# Nanobody swaps against a ribosomal RNA methyltransferase

The target was ribosomal RNA small subunit methyltransferase G from Desulfatirhabdium butyrativorans.

Target sequence: MISLPSTSWRRFLIEEASRQGLLLTLDHASRFEAYALELLFWNRRINITAITDPQKIAVRHFVDSLVPSAYIPEGATLLDVGSGGGFPGIPLALFRPDLRVTLLDASRKRVNFQRTVLRKLGLENVICIETKLEDLLQQGGDQKKFDVIISRAFAAFDRWIPNAIPLVHPGGKLIAMIGSIEDSALQRLNEAVREVTAAIECIPYRLCSDDLGEDRNLLLLSLKRT

Starting nanobody, numbered sequentially along the chain: QVQLVESGGGLVQAGASLRLSCAASGSTSTIRLLIMGWYRQAPGKQRELVAAIGAVNTATNYADSVKGRFTISRDRAKNMVYLQMNSLKPEDTAVYYCNFKARGSRGPTDSWGQGTQVTVSS

The two are predicted to dock like this:
């Protein structure tokens, strides 16, 4: 039985990340374990996640959050919209210390949790903002732009992606982490963004090779430079 | 497809040093490199990991038998990966292979070099 905290959980995390081609150190795994313990502690009082099984936490929260890392440019500014329990933004910031990450969530309780995790992990490349995406856009989104905007489970990608484009630098990217892609939603997205996009890519991946496995997709939208 | 070419192997005496180099040829702008590394295979033995370095971070991993003696490094601009091998022992005798793991359309895939012989005499 795999439990938290444990050496077997940390080794399981490293092994599952390796199946995705991600090189995690024991130090990474220890810091993710501290995060997982904090998540479970807070989850008893606020409903951050339905996933409480230690093996599922490793795969569906941590490994899943790291899959986008290869598609994020070196030194990028990254906005995580609807960041919730800090996924994917906090794992990405820990794995990629070169990134400058902003976590955006409207929930005070979830932002307070995120700030606690950042203090516990000593992460200096992450800030949290308690606000809605639409409020950020209205506060002069043209003044603050990001190289990459990412979201997991925030809203339908064909709605949030077009709305977020004003916050992305020319030549930047938007990434949706999703399970299945409905053809009509993809068609609506393509129609909404055709004139500003250089490419739309769908990158399938499978978390874990056994019964814990889950089919996932990255939907990557690359903007034209000019 | 990335093609990998190793160099720097040879015959040396115990206690000597060698530096292995691996050059990637072909276009790397369209691939998503994940891990670069060195493996080795001695006669009659299975291929084993020697050292690996993350392409998207600076994480490294070493086999216990080489920790403190070997150092992996890379030159990102030239798409080169190096293995500095110090305090060589006869047990280090093997064919050394360069490996690049990249994300293809169906998940991570490996590219391998042809190998370079390292022989350490007593």
């Amino acid at each position: 039985m795999i439990s938290l905290p444990s050496t077997s959980w940390r080794r399981f995390l490293i092994e599952e990340a390796s199946r995705q081609g991600l090189l995690l150190t024991l130090d990474h795994a220890s810091r993710f374990e501290a995060y997982a313990l904090e998540l479970l502690f807070w989850n008893r009082r606020i409903n951050i996640t339905a996933i409480t099984d230690p093996q599922k936490i490793a795969v569906r929260h941590f490994v899943d959050s790291l899959v986008p890392s290869a598609y994020i440019p070196e030194g990028a500014t990254l906005l995580d919209v609807g960041s919730g329990g800090g996924f994917p933004g906090i794992p990405l910031a820990l794995f990629r210390p070169d990134l400058r990450v902003t976590l955006l969530d409207a929930s005070r309780k979830r932002v307070n949790f995120q700030r606690t995790v950042l203090r516990k992990l000593g992460l200096e490349n992450v800030i949290c903002i308690e606000t809605k995406l639409e409020d950020l856009l209205q506060q002069g989104g043209d003044q603050k732009k990001f190289d990459v905007i990412i979201s997991r489970a925030f809203a339908a990608f064909d709605r949030w992606i077009p709305n977020a484009i004003p916050l992305v630098h020319p030549g930047g990217k938007l990434i949706a982490m999703i399970g299945s892609i409905e053809d009509s939603a993809l068609q609506r997205l393509n129609e909404a963004v055709r004139e500003v996009t250089a490419a739309i890519e769908c990158i399938p991946y499978r978390l874990c090779s056994d019964d814990l496995g889950e089919d996932r997709n990255l939907l990557l939208l690359s903007l034209k430079r000019t | 497809q990335v093609q990998l070419v190793e160099s720097g192997g040879g015959l040396v005496q115990a206690g000597a040093s060698l530096r292995l180099s691996c050059a990637a040829s072909g276009s790397t702008s369209t691939i998503r490199l994940l891990i670069m590394g060195w493996y080795r295979q001695a006669p009659g033995k299975q291929r084993e990991l020697v050292a690996a370095i993350g392409a998207v971070n600076t994480a490294t991993n070493y086999a216990d038998s080489v920790k403190g003696r070997f150092t992996i490094s890379r030159d990102r601009a030239k798409n080169m990966v190096y293995l500095q091998m110090n305090s060589l022992k006869p047990e280090d005798t093997a064919v050394y292979y360069c490996n690049f793991k990249a994300r293809g359309s169906r998940g991570p895939t490996d590219s391998w070099g042809q190998g370079t012989q390292v022989t350490v005499s007593s």

All complexes described here were modelled, and the binding outcomes were predicted from them rather than measured.

## CDR1 and CDR2 near target Y71 and L23

The first mutant combined the binder swaps I31->Y, R32->I and V56->I, and computed binding stayed about level. Position 31 had no stable contact with either side chain, while I32 lay against target Y71 as arginine had. Binder I56 kept touching target R96 and reached S69 and A70, but lost valine's contact with F95 and backbone hydrogen bond to R96. The starting nanobody remained the parent sequence, the basis for further swaps and comparisons.

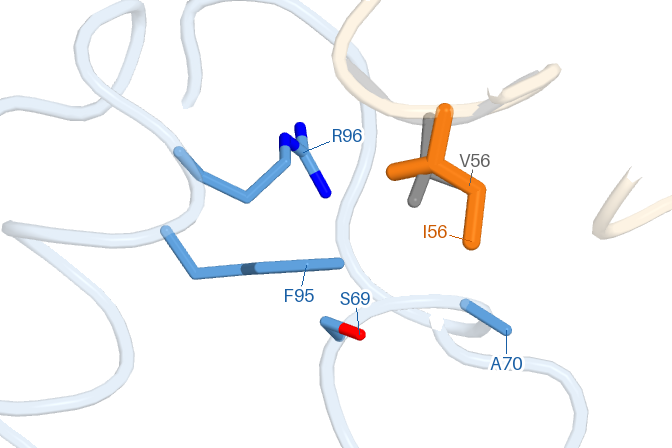
Binder V56->I, with the old side chain gray, the new one orange, and target S69, A70, F95 and R96 blue. These views use one predicted model apiece and draw its polar contacts as dashes; the text follows the consensus of the predictions, so the two can differ.

R32->T with S105->D gave a predicted gain, and both entered the parent sequence. Binder R32 had rested on target Y71, close to the likewise positive K173. Neutral T32 kept target Y71 and added A70, while binder 105 only grazed target P204 before and after. Relief of charge repulsion was a plausible cause, but I32 had also removed the charge without a gain, and neither swap was tested alone.

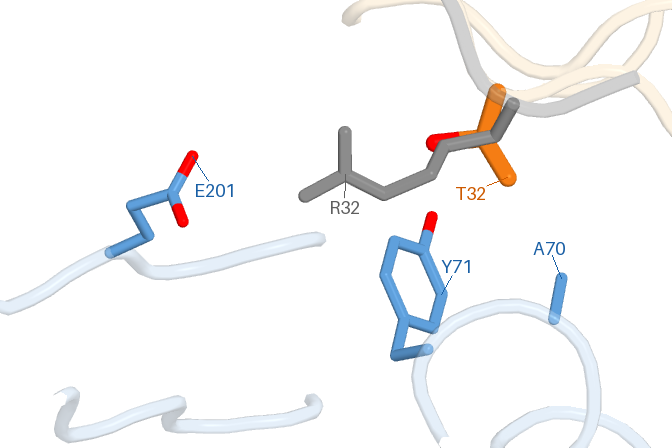
Binder R32->T beside target A70, Y71 and E201.

With G54->S alone, computed binding went up, and the serine was kept. Like glycine, it only brushed target L23. Elsewhere, binder V56 gained target S69 but stopped packing against R96, binder I35 left target L23, and binder R103 lost its hydrogen bond to target Q20. These shifts did not clearly explain the gain; serine, being less flexible than glycine, may have steadied CDR2.

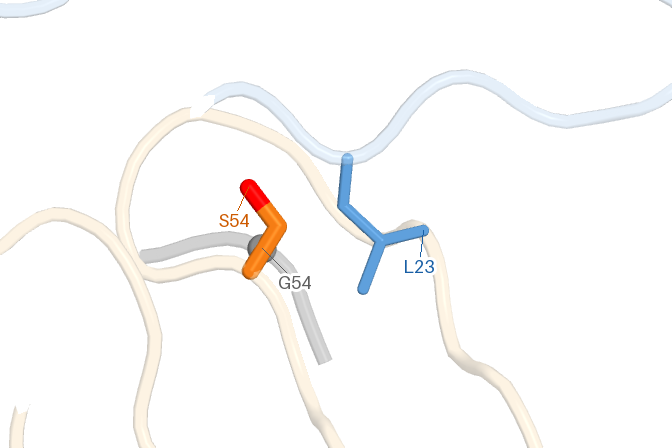
Binder G54->S next to target L23.

## The loops facing target G21, L23 and I203

L34->S, A59->F and P108->Q brought a large predicted loss and were dropped. In the parent sequence, binder L34 sat against target G21, A59 against target L23, and P108 along target R19, Q20 and G21. The mutant could not be placed reliably, so its contacts were unknown. Polar replacements may have weakened the packing, or phenylalanine may have crowded alanine's site.

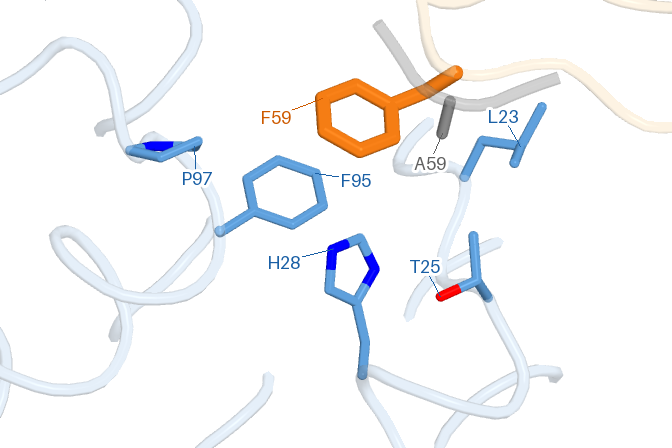
Binder A59->F, overlaid on the parent's pose, with target L23, T25, H28, F95 and P97.

The combination L34->R, T60->L and R103->M was predicted to be severely damaging, so the parent sequence stood. Binder L34 had covered target G21, T60 had skimmed target L23, and R103 had leaned on target I203. No trustworthy complex emerged. Glycine leaves its backbone exposed for close packing, which a charged arginine at binder 34 might have suited poorly.

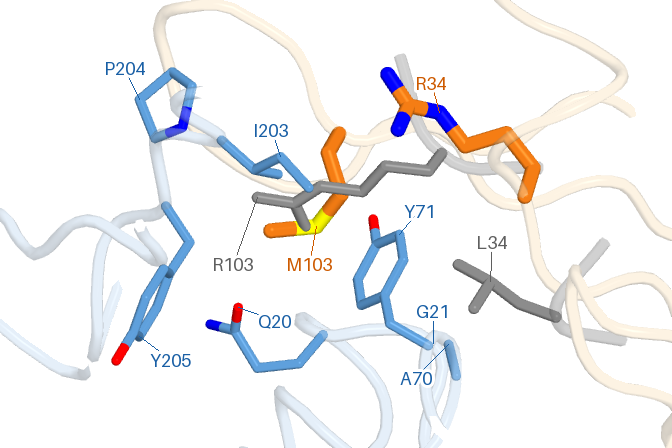
Binder R103->M and L34->R amid target residues including Q20, G21, Y71 and I203.

After S54->D, R103->L and P108->V, computed binding fell steeply, and none was retained. The old residues had met target L23 (lightly), I203 and the R19 to G21 stretch, respectively; the new arrangement was uncertain. Possible costs included an acidic group beside hydrophobic target L23 and the loss of arginine's reach at binder 103.

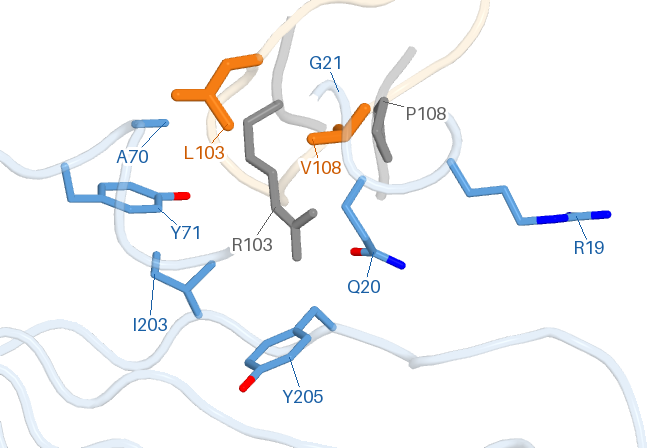
Binder P108->V and R103->L near target R19, Q20, G21 and I203.

Next came L34->V, R103->H and D105->S, a heavy predicted loss that left the parent sequence unchanged. The swaps shortened the side chains facing target G21 and I203 and restored serine near target P204. Valine preserved hydrophobic character at binder 34, so length might have mattered there, but without a dependable model the cause stayed open.

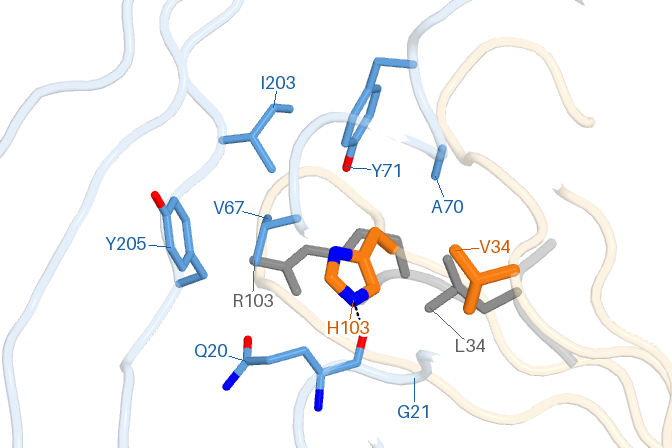
Binder R103->H and L34->V with target residues including G21, Y71, I203 and Y205.

T32->S, S54->R and A59->M sent computed binding far down and were discarded. Serine removed a methyl group from the residue contacting target A70 and Y71, while the other swaps put long side chains where small ones had faced target L23. Crowding was a reasonable guess, though the mutant's placement was too uncertain to show it.

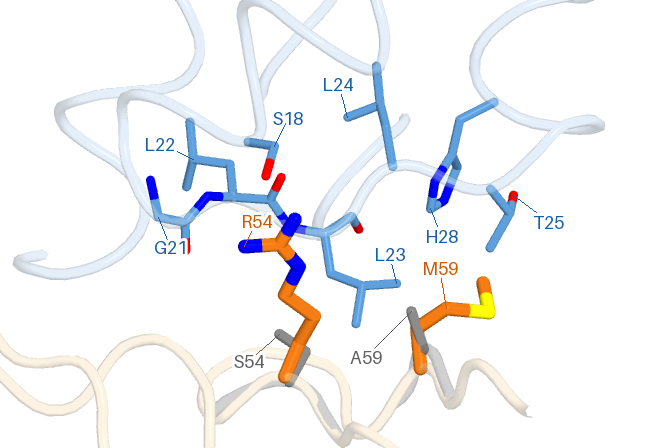
Binder S54->R and A59->M, superimposed on the parent's pose, around target G21, L22, L23, T25 and H28.

A mutant carrying L34->A, N61->D and R103->G was predicted to be strongly damaging and was set aside. The replaced residues had pressed against target G21, L23 and I203, respectively, and no credible binding geometry was found afterward. Trimming two large side chains probably removed packing surface, and aspartate again brought charge toward target L23.

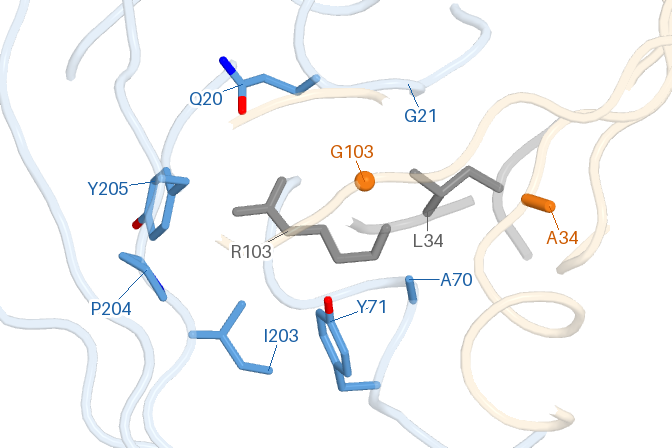
Binder R103->G and L34->A, laid over the parent's pose, near target Q20, G21, Y71 and I203.

For T32->L, I35->Y and A59->Q, the result was a large predicted loss, and the parent sequence held. Binder T32 had met target A70 and Y71, I35 target G21, and A59 target L23. Each swap enlarged a residue already in contact, suggesting too little room, although the new contacts could not be established.

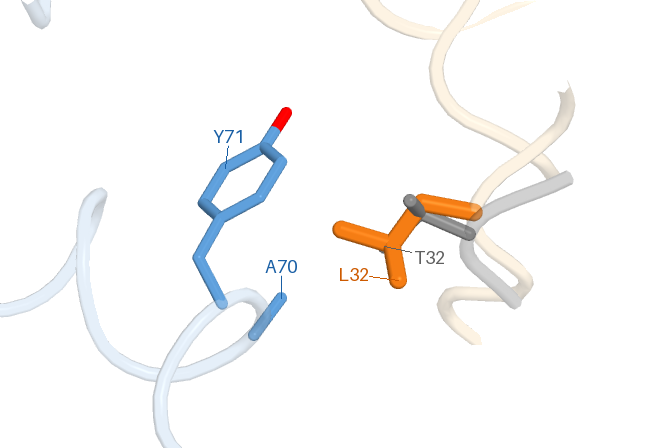
Binder T32->L beside target A70 and Y71.

## CDR2 and CDR3 around target F95, Q20 and S18

L33->I, V56->I and P108->V were together predicted to be advantageous and formed the new parent sequence. Position 33 made no lasting contact either way. Binder I56 kept target S69, A70 and F95, and packed against R96 in place of the backbone hydrogen bond. Binder V108 retained only target Q20 among proline's partners. Meanwhile, binder I35 regained target L23, and R103 its hydrogen bond to target Q20.

Isoleucine's extra carbon may have improved the fit, yet V56->I had already appeared in a neutral mutant and P108->V in a much poorer one. Their company evidently mattered, and no single swap could take the credit.

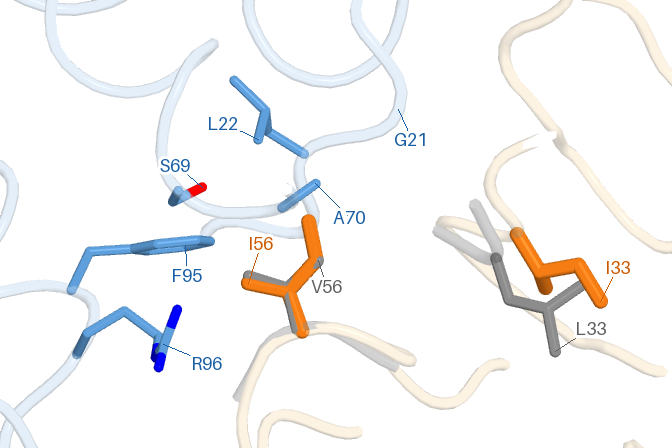
Binder V56->I and L33->I with target G21, L22, S69, A70, F95 and R96.

T28->L plus K101->R was predicted to be tolerated, with no clear change, and was not carried forward. Position 28 formed no consistent contact. Binder K101 had only grazed target S18 and G21, whereas R101 hydrogen-bonded to the S18 backbone. Binder I35 lost target L23, however, perhaps offsetting that bond.

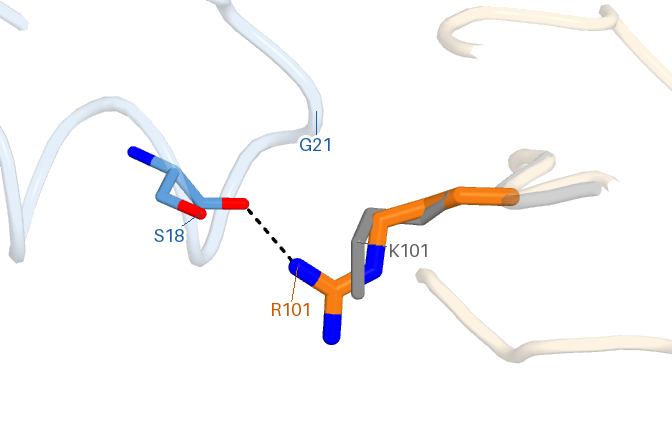
Binder K101->R facing target S18 and G21.

With A52->T, I53->Y and A59->T, computed binding went down, so the parent sequence was kept. Binder 52 still brushed target L23, but Y53 lost isoleucine's faint contact with it. Where binder A59 had sat firmly against target L23, T59 only skimmed L23, T25 and H28. Branched, polar threonine may have fitted less snugly, and a new contact between binder R103 and target I203 apparently did not compensate.

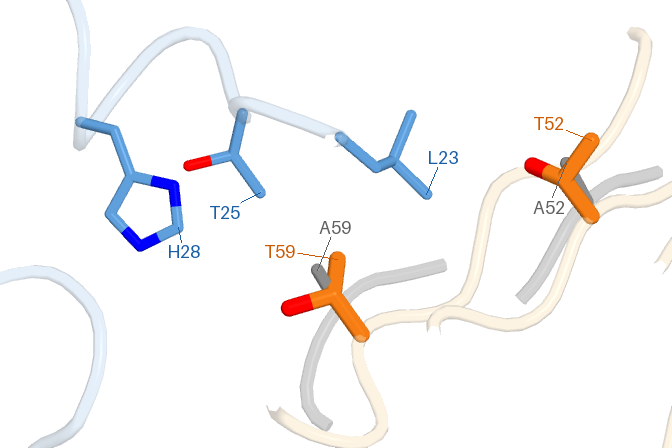
Binder A59->T and A52->T near target L23, T25 and H28.

The single swap M36->L left computed binding essentially unchanged and was not adopted. Neither hydrophobic side chain at this CDR1 position engaged the target steadily. Binder N61 picked up a contact with target L23, without evident benefit.

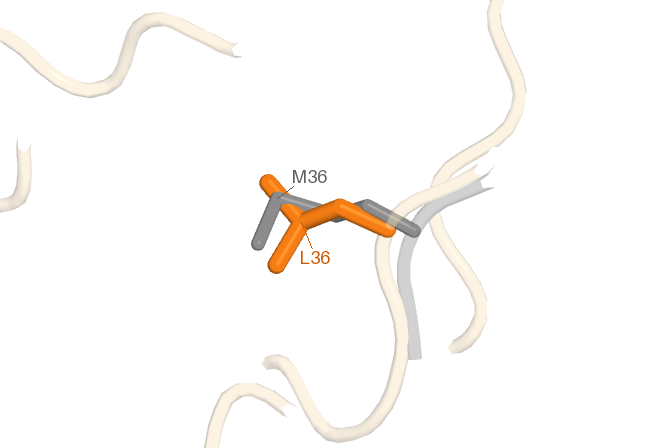
Binder M36->L, with no target residue near enough to draw.

T30->D, A55->N and K101->R produced a predicted gain and joined the parent sequence. Positions 30 and 55 had no persistent contacts before or after. Replacing lysine's light touch, binder R101 packed against target G21 and hydrogen-bonded to target S18, both at its backbone and through a further bond. Arginine's flat, donor-rich tip suits such a site. Still, the same swap had earlier shown only the backbone bond and no gain, so its companions may have contributed indirectly.

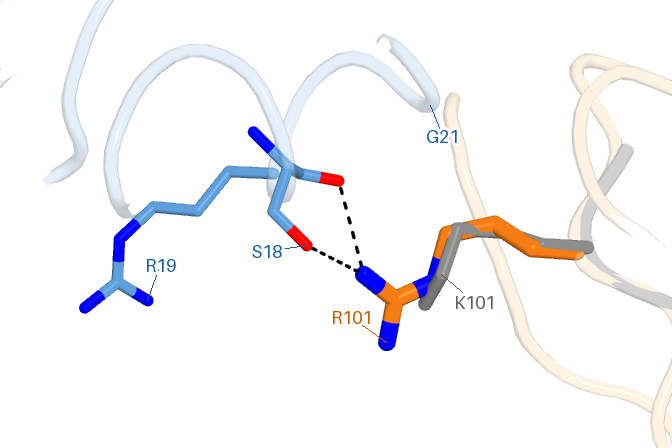
Binder K101->R with target S18, R19 and G21.

## The whole interface

The best design carried T30->D, R32->T, L33->I, G54->S, A55->N, V56->I, K101->R, S105->D and P108->V. Its complex was confidently modelled, and its computed binding was far above that of the starting nanobody.

Best sequence: QVQLVESGGGLVQAGASLRLSCAASGSTSDITILIMGWYRQAPGKQRELVAAISNINTATNYADSVKGRFTISRDRAKNMVYLQMNSLKPEDTAVYYCNFRARGDRGVTDSWGQGTQVTVSS

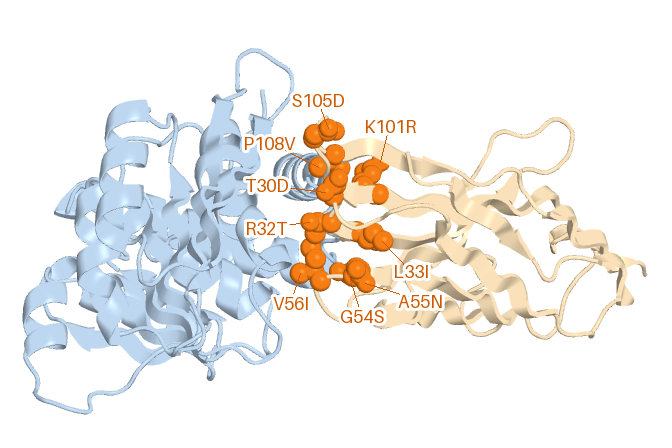
The final complex, with the target pale blue, the binder pale orange and side chains changed from the start as orange spheres.

Overall, the predictions favored close packing by modest side chains, supported by arginines making polar contacts. In CDR1, that meant neutral T32 on target Y71, with aliphatic L34 and I35 over target G21. In CDR2, it meant small S54 and A59 against target L23, hydrophobic I56 among target S69, A70, F95 and R96, and polar N57 bonded to the target F95 backbone. CDR3 placed R101 at target S18, with R103 and compact V108 at target Q20. Framework R76, never varied, formed a salt bridge with target E74.

The predictions disfavored mutants that replaced binder L34 or R103, enlarged A59, or put charge beside target L23. Those warnings all came from combined swaps, and only G54->S showed a predicted gain on its own.